# Reshaping a minibinder for a cyanobacterial response regulator

The starting design is a 69-residue minibinder that lays two helices against a response regulator from Cyanobacteriota. The target sequence may be just one domain of that protein.

Target: MVQKILFIEDDDFNREVITEYLQLQGYDVCALPHGLTIKRDLADFQPDLILLDLKLPEVDGFTLIEKLKKSQWATIPIVILSAYSFPADKKRALRLGASRYLVKPALLREIEQAIEEEITN

Starting binder: SFKRPKTPAEFYEAGRKLAIRLARAGMIEPVDELAAFARLIKEGRFTEADEDAMAALMRESTEELERRQ

In silico complex, binder last:
Amino acid sequence: MVQKILFIEDDDFNREVITEYLQLQGYDVCALPHGLTIKRDLADFQPDLILLDLKLPEVDGFTLIEKLKKSQWATIPIVILSAYSFPADKKRALRLGASRYLVKPALLREIEQAIEEEITN
Amino acid sequence: SFKRPKTPAEFYEAGRKLAIRLARAGMIEPVDELAAFARLIKEGRFTEADEDAMAALMRESTEELERRQ
Repeated sequence: MVQKILFIEDDDFNREVITEYLQLQGYDVCALPHGLTIKRDLADFQPDLILLDLKLPEVDGFTLIEKLKKSQWATIPIVILSAYSFPADKKRALRLGASRYLVKPALLREIEQAIEEEITN
Repeated sequence: SFKRPKTPAEFYEAGRKLAIRLARAGMIEPVDELAAFARLIKEGRFTEADEDAMAALMRESTEELERRQ
């Protein structure tokens, strides 16, 4: 069974490179530069995990976490990949329901390891 | 062969394209290093010394990629 990752990242470098790496590791990845259509994307793709950048155009990533955790998709683990390195940001994301918080730049192996751990518990 | 980029924007784009090729070849360490430089470019903290270091990394990585073909 192929594990499915919904990846939301506005930066072309990070989005394309991380997607390529995860696909090489055997994941099915749907990568988007925004979170504006998140509920439709979840219904269509049915991911096993969401990899989410907090700094997105037009949408506050913290608001996205809260929205998802109040929805029918609340049980899908959310791994944060963020430039925000302050402890308060990590604490807030985890309180809102994120499963893991990774600070950019994160190594490709660290990202994949976090995904594997959260999908398999 | 490697052609040195002239602007930070050119470094970012060339670095992105090379990083995808390197990832496909399993050369993950230089991909992570290129990502660190790309972050400096996006943050406006990319110095002349960073340009030299990134160009050297890209040259060395391109040469290694070509040797593996």

On the binder's first helix, Arg16 and Arg24 form salt bridges with the target's Glu16 and Glu20. Binder Tyr12 hydrogen-bonds to target Asp11 and the backbone of Phe13, a residue also touched by binder Arg16, Ala19 and Ala38.

On the second helix, Ile28 and Val31 rest against target Leu108, whose backbone hydrogen-bonds to binder Asp32. Farther along, Arg39 meets the target's Pro105, and Lys42 pairs with its Asp11.

All structures and binding effects here come from computation rather than measurement. Each variant is built on and compared with the best design so far, called the reference.

## 1. G15A+A23I+R24V+D32E

This variant is predicted to bind more weakly than the starting design. Binder Ala15, Ile23 and Val24 make nonpolar contacts with target Phe13, Leu108 and Tyr21, respectively. However, position 24 loses its salt bridge, and Glu32 sits against target Pro105 without the hydrogen bond to Leu108. The binder shifts, its Arg16 switching from target Glu16 to Glu20. No single replacement can be blamed, and none is kept.

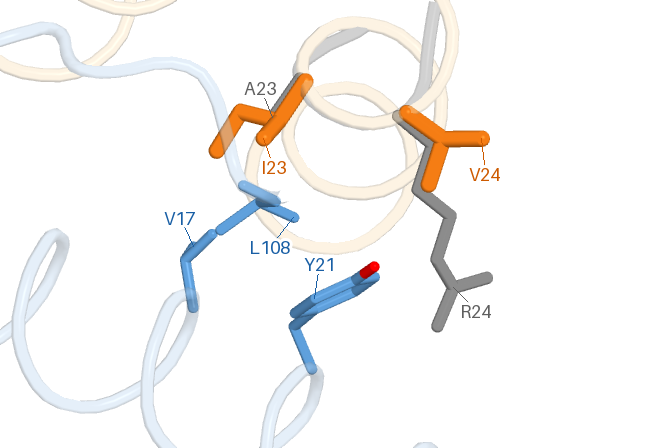
R24V and A23I near target Val17, Tyr21 and Leu108, with the old binder laid onto the new pose, old side chains in gray, new ones in orange and target residues in blue. These views use one predicted model apiece and draw its polar contacts as dashes; a bond that most other predictions lack is treated as absent in the text.

## 2. D32W

Predicted binding is sharply reduced by D32W. Binder Asp32 touches target Leu107 and hydrogen-bonds to the Leu108 backbone, whereas tryptophan lies against Asn14, Lys104 and Pro105 in a shifted complex. The large ring finds new surface, but that apparently cannot replace a short polar side chain fitted to the loop.

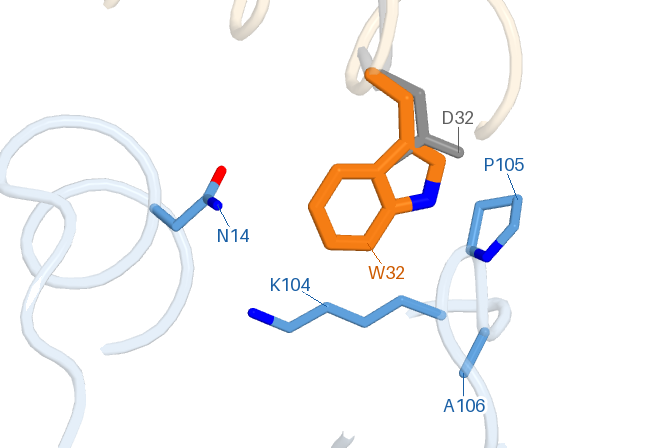
D32W with target Asn14, Lys104, Pro105 and Ala106, the old binder overlaid on the new pose.

## 3. G15Y

G15Y comes out far behind in the prediction. Binder Gly15 only grazes target Phe13. Tyrosine makes fuller contact, but the binder moves, and its Tyr12 loses both hydrogen bonds and its own contact with Phe13. Glycine's lack of a side chain may be what leaves room for the target's ring.

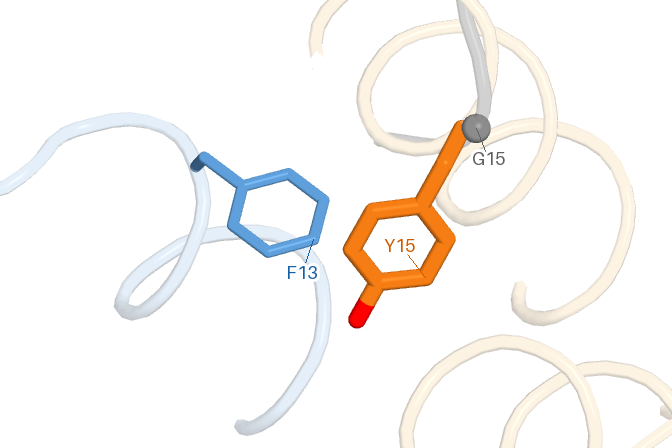
G15Y beside target Phe13, the old binder overlaid on the new pose.

## 4. D32E

On its own, D32E is computed to be strongly unfavorable. Glutamate keeps the charge, the contact with target Leu107 and the hydrogen bond to the Leu108 backbone, while binder Ala19 loses touch with target Val17. These contacts hardly explain so large a penalty, though the longer side chain may fit the loop awkwardly. Variant 1 includes this replacement and suffers less, a sign that effects depend on their surroundings.

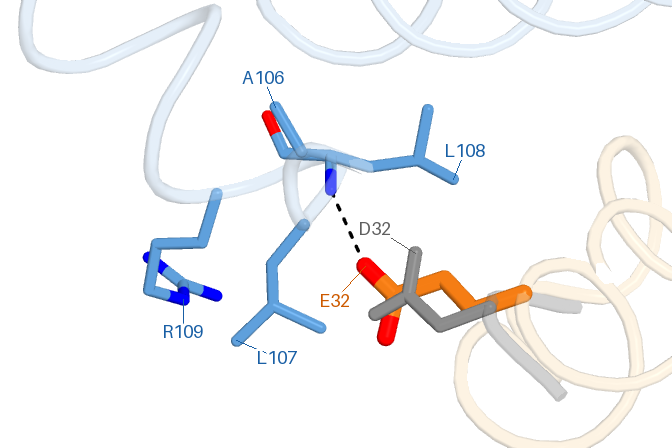
D32E alongside target Ala106, Leu107, Leu108 and Arg109.

## 5. A19I+A23Q+I28V+K42A

This combination is expected to be a much weaker binder. It yields no reliable binding arrangement, so its contacts are unknown. It enlarges binder Ala19, which lies against target Phe13 and Val17, trims binder Ile28 and removes Lys42's salt bridge to target Asp11. Any of these could contribute, as could the new glutamine.

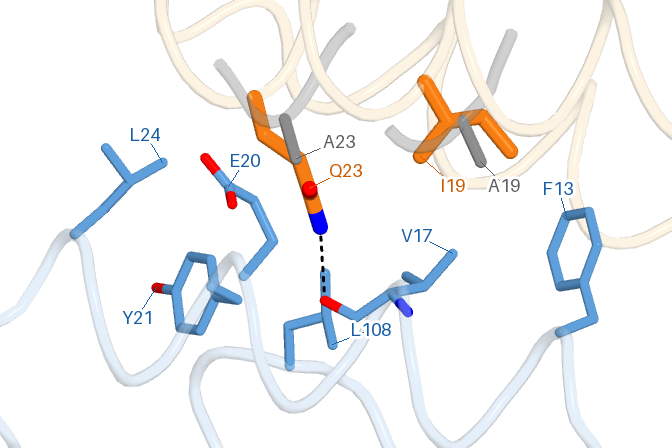
A23Q and A19I with target Phe13, Val17, Glu20, Tyr21, Leu24 and Leu108.

## 6. R24L

With R24L, the design is predicted to bind far more weakly. Leucine cannot keep arginine's salt bridge to target Glu20 and settles against Tyr21. As the binder shifts, its Arg16 leaves target Glu16 for Glu20, just as in variant 1. This suggests that each of the two glutamates is best served by its own arginine.

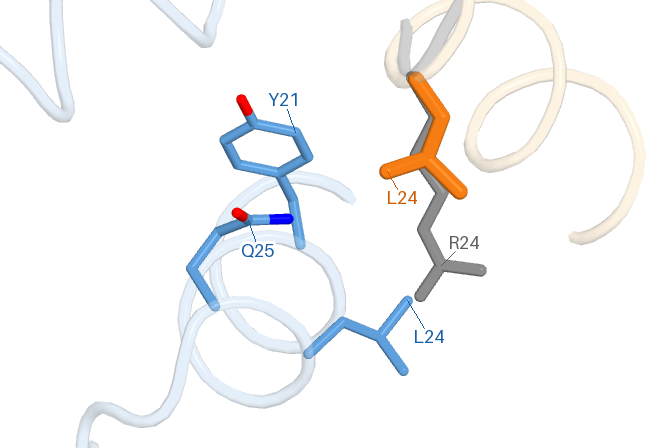
R24L near target Tyr21, Leu24 and Gln25, the old binder overlaid on the new pose.

## 7. R16A+I20Q+A38P+K42H

These replacements fall far behind in the prediction. The binder cannot be placed with confidence, leaving only the old contacts to reason from. The side chains that bridge to target Glu16 and Asp11 are gone, and proline, which tends to disrupt helices, enters the second helix where it meets target Phe13. Their separate costs are unknown.

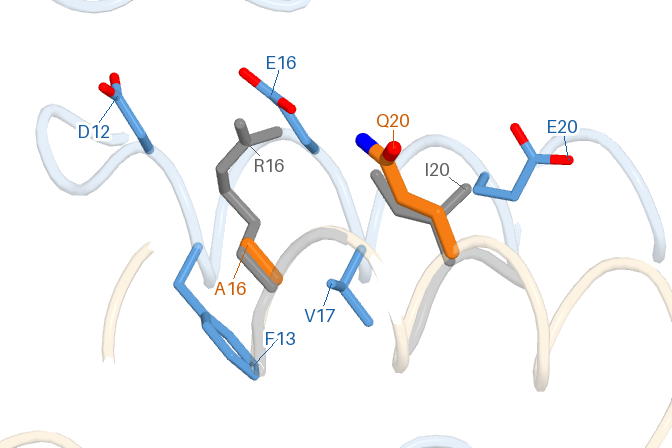
R16A and I20Q with target Asp12, Phe13, Glu16, Val17 and Glu20, the variant overlaid on the earlier design's pose.

## 8. Y12D+L34F+A38K+R39N

Predicted binding is greatly reduced for this set. No dependable pose emerges, but chemistry suggests possible causes. An aspartate at binder position 12 would bring negative charge toward target Asp11, and binder Lys38 would put a long, charged side chain where alanine fits against target Phe13.

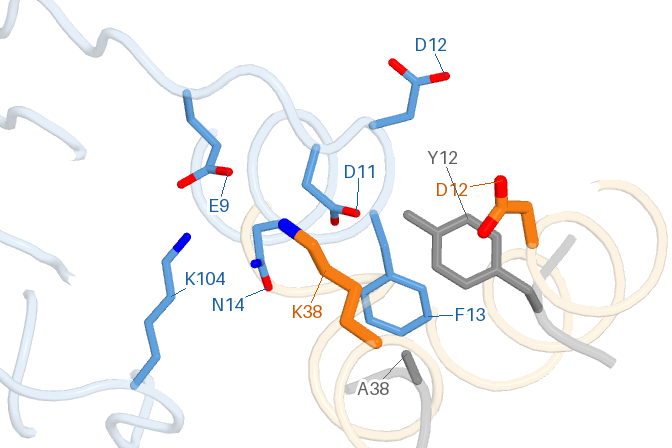
Y12D and A38K with target Glu9, Asp11, Asp12, Phe13, Asn14 and Lys104, the variant overlaid on the earlier design's pose.

## 9. G15F

G15F is computed to be highly unfavorable. The new ring reaches target Phe13, which glycine scarcely touches, but its neighbors pay for it. Binder Tyr12 loses its hydrogen bond to the Phe13 backbone, Arg16 its packing against target Glu16, and Ala19 its contact with target Val17. As with tyrosine, an aromatic ring here seems to crowd the interface.

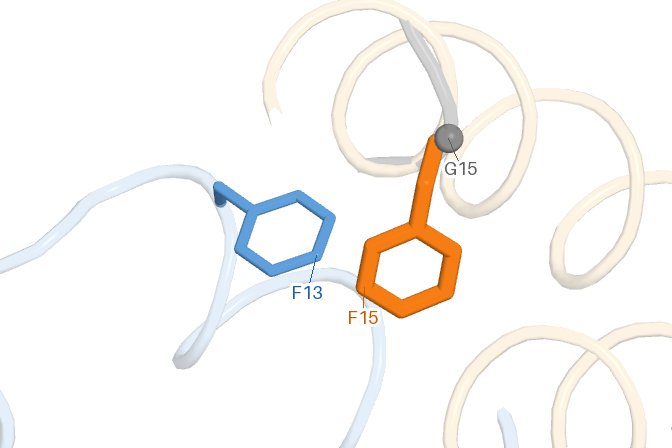
G15F beside target Phe13, the old binder overlaid on the new pose.

## 10. Y12H

Y12H is predicted to bind more tightly and becomes the reference. Histidine stays against target Phe13 but gives up both of tyrosine's hydrogen bonds. Meanwhile, binder Lys42 gains a salt bridge to target Asp10 and nestles against Asp11. The benefit may come from this fuller engagement of the acidic loop, a reminder to look beyond the replaced residue.

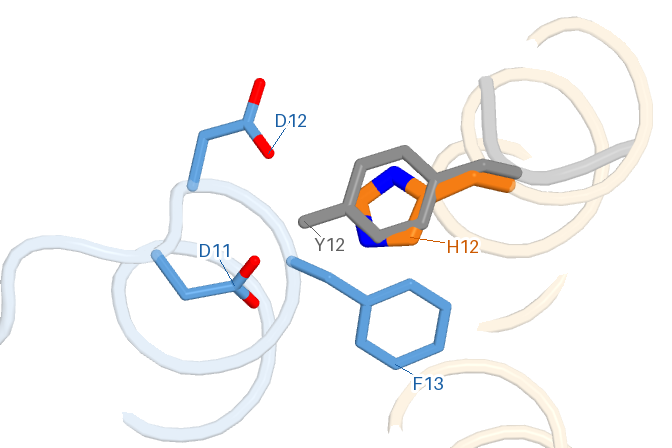
Y12H with target Asp11, Asp12 and Phe13.

## 11. R21E

R21E comes out behind the new reference in the prediction. Neither residue at binder position 21 holds a steady contact with the target, so contacts do not explain the result. Swapping a positive charge for a negative one may reduce longer-range attraction to the target's acidic surface.

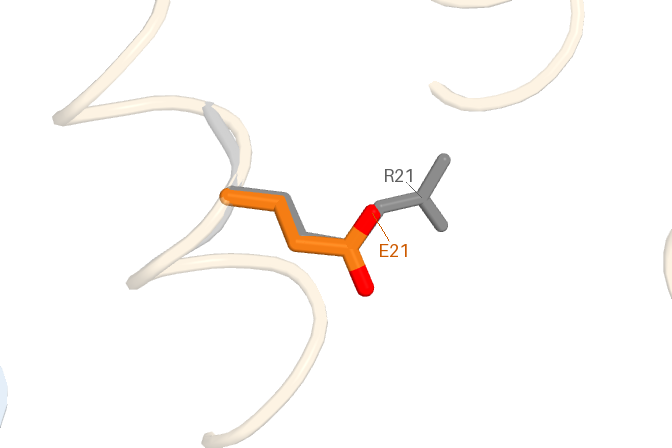
R21E on the binder, with no target residue near enough to draw.

## 12. R24N

R24N is expected to make a much weaker binder. Asparagine still touches target Glu20 but, being neutral, cannot form arginine's salt bridge. Binder Lys42 also loses its pairing with target Asp10. Together with the leucine variant, this suggests that position 24 needs charge and reach, which polarity alone does not supply.

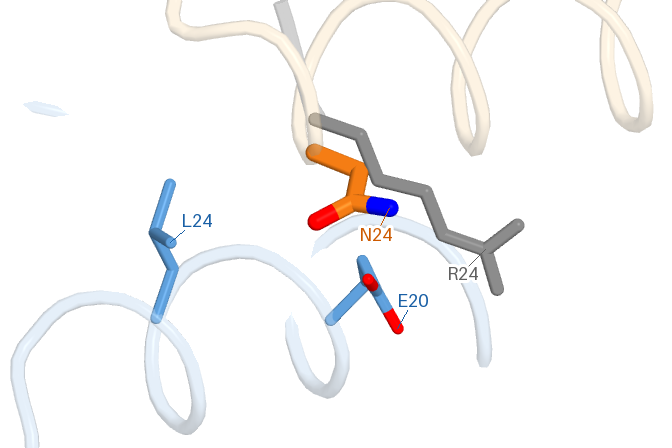
R24N next to target Glu20 and Leu24.

## 13. R16L+V31L+D32P+A36M

This variant is predicted to bind much more weakly. Binder Leu16 still touches target Phe13 and Glu16 but has no salt bridge, and binder Pro32 meets target Pro105 without the hydrogen bond to Leu108. Binder Leu31 keeps valine's contact with Leu108, while Met36 finds no lasting partner. The two lost polar links are plausible causes, though neither is tested alone here.

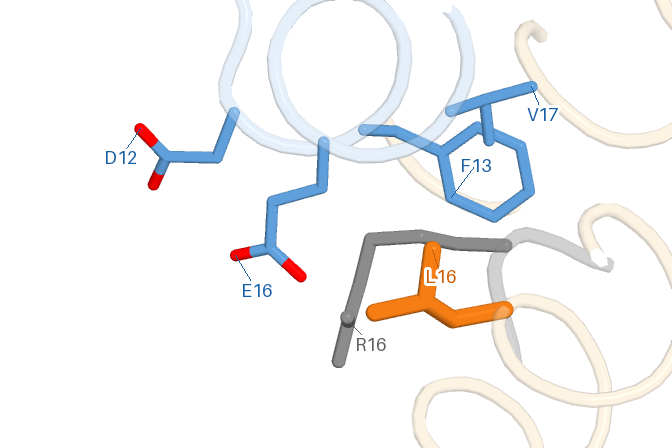
R16L with target Asp12, Phe13, Glu16 and Val17.

## 14. I28V

Predicted binding is markedly reduced by I28V. Valine retains isoleucine's contacts with target Tyr21 and Leu108 and adds Arg109. The losses lie elsewhere: binder Arg16 no longer touches target Asp12, and Lys42 loses its bridge to target Asp10 and its packing against Asp11. Removing a single carbon may subtly change how the whole helix pair rests.

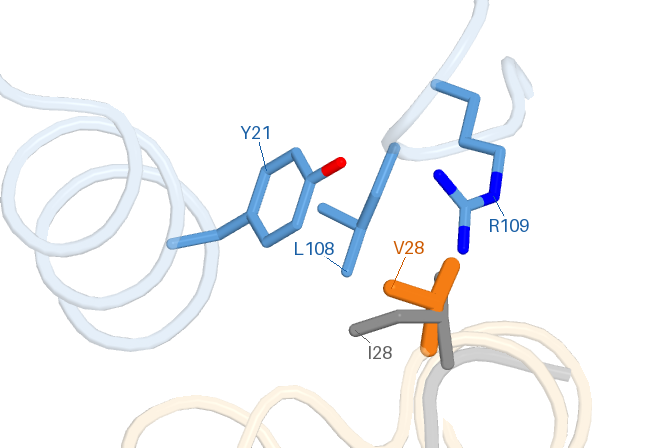
I28V among target Tyr21, Leu108 and Arg109.

## 15. R16K+R24P+D32F+R39P

Together these replacements are computed to be very unfavorable. The modelled complex is too uncertain to read contacts from. Lysine preserves the charge at binder position 16, but each helix receives a proline, and the side chains that bond to target Glu20 and the Leu108 backbone are gone. Both the fold and the interface could suffer.

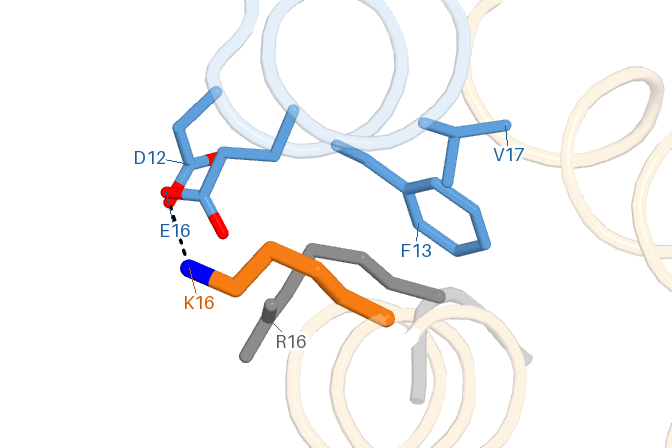
R16K with target Asp12, Phe13, Glu16 and Val17.

## 16. R16E+A23S+R24G+D32E

The prediction puts this variant far behind the reference. It has no trustworthy pose. Both arginines that pair with target Glu16 and Glu20 are removed, and one becomes an acid that would probably repel its former partner. The set also includes D32E, already costly alone.

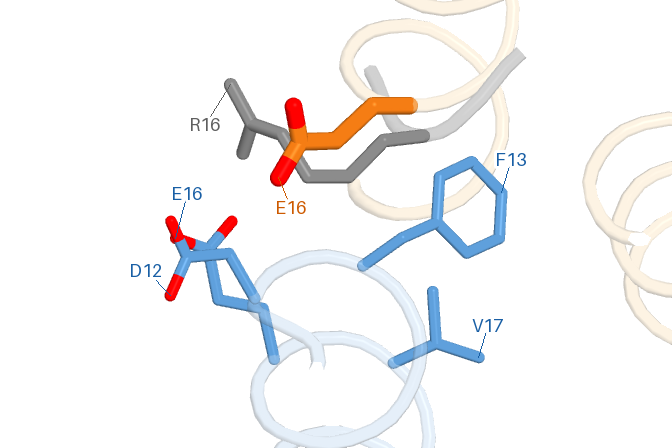
R16E with target Asp12, Phe13, Glu16 and Val17.

## 17. A35M

Predicted binding is improved by A35M, which joins Y12H in the reference. Binder Ala35 only brushes target Phe13, whereas methionine reaches Phe13, Asn14, Val17, Ile18 and Leu108. Binder Ala36 also gains contact with target Pro105. The flexible, nonpolar side chain appears to fill a largely hydrophobic space that alanine leaves empty. Unlike the rings at position 15, it adds packing without costing its neighbors theirs.

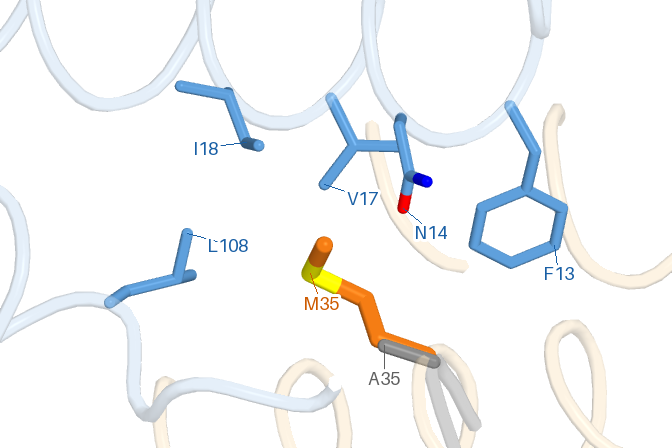
A35M with target Phe13, Asn14, Val17, Ile18 and Leu108.

## 18. H12Y

H12Y leaves predicted binding essentially unchanged, so the reference keeps histidine. Tyrosine maintains contact with target Phe13 and restores the hydrogen bond to Asp11, and binder Glu13 no longer sits near the like-charged target Asp12. These apparent gains bring no clear benefit. Histidine's earlier advantage is also absent, suggesting that it depends on context, which now includes Met35.

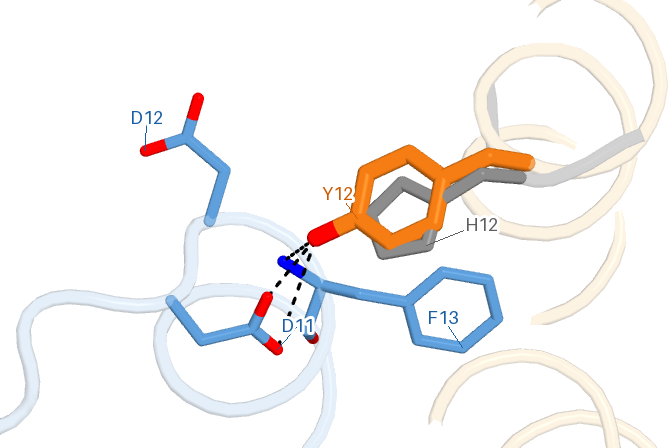
H12Y with target Asp11, Asp12 and Phe13.

## 19. H12R+P30A+E33R+R39Q

This variant comes out ahead in the prediction, and all four replacements are kept. Binder Arg12 stays against target Phe13 and adds a salt bridge to Asp11. Binder Gln39 touches target Lys104 and Pro105 without the positive charge that arginine placed beside that lysine. Binder positions 30 and 33 have no steady target contact before or after, though they could affect helix stability or overall charge.

There are apparent costs too: binder Lys42 now lies near target Lys104, and Ala19 and Met35 lose contact with target Phe13 and Asn14, respectively. Better charge matching is a reasonable explanation for the net gain, but the credit belongs to the set.

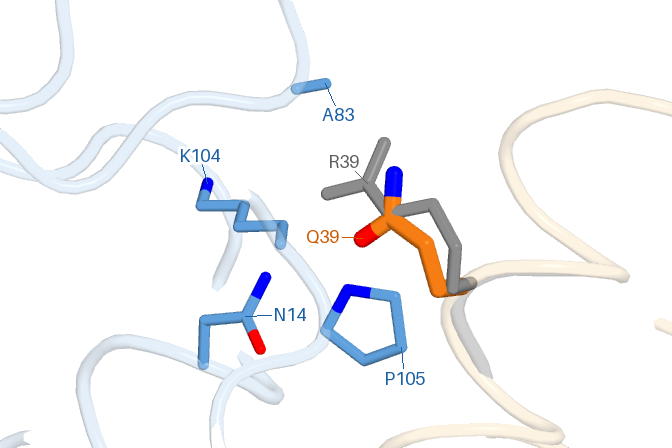
R39Q with target Asn14, Ala83, Lys104 and Pro105.

## The resulting design

Variant 19 is the best overall. It differs from the start by Y12R+P30A+E33R+A35M+R39Q, has a confidently modelled interface and is predicted to bind far more tightly than the starting design.

Final binder: SFKRPKTPAEFREAGRKLAIRLARAGMIEAVDRLMAFAQLIKEGRFTEADEDAMAALMRESTEELERRQ

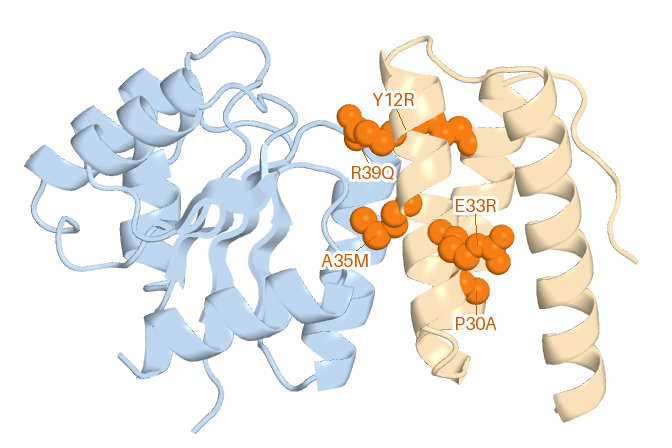
The whole final complex, with the target in pale blue, the binder in pale orange and side chains that differ from the start as orange spheres.

## What this target wants from a binder

The predictions favor long, positive side chains facing the target's acids: binder Arg12 and Lys42 at Asp11, Arg16 at Glu16, and Arg24 at Glu20. The evidence is cleanest for Arg24, where both single replacements are very costly. Arg16 and Lys42 are changed only in combinations, and position 12 also accommodates histidine or tyrosine. Beside target Lys104, the best design carries a neutral Gln39, although that choice is never tested alone.

For nonpolar packing, they favor a side chain sized to each site. Binder Met35 spans target Phe13, Val17, Ile18 and Leu108, isoleucine beats valine at position 28, and Gly15 seems to leave room for Phe13. At the target's Leu108 backbone, binder Asp32 is preferred even to its close relative glutamate.

The predictions argue against aromatic rings at binder position 15, larger residues at 32, neutral ones at 24 and an acid at 21. Every combination that puts a new proline into an interface helix also fares poorly. Added bulk is favored where it appears to fill vacant space and leaves the surrounding contacts in place.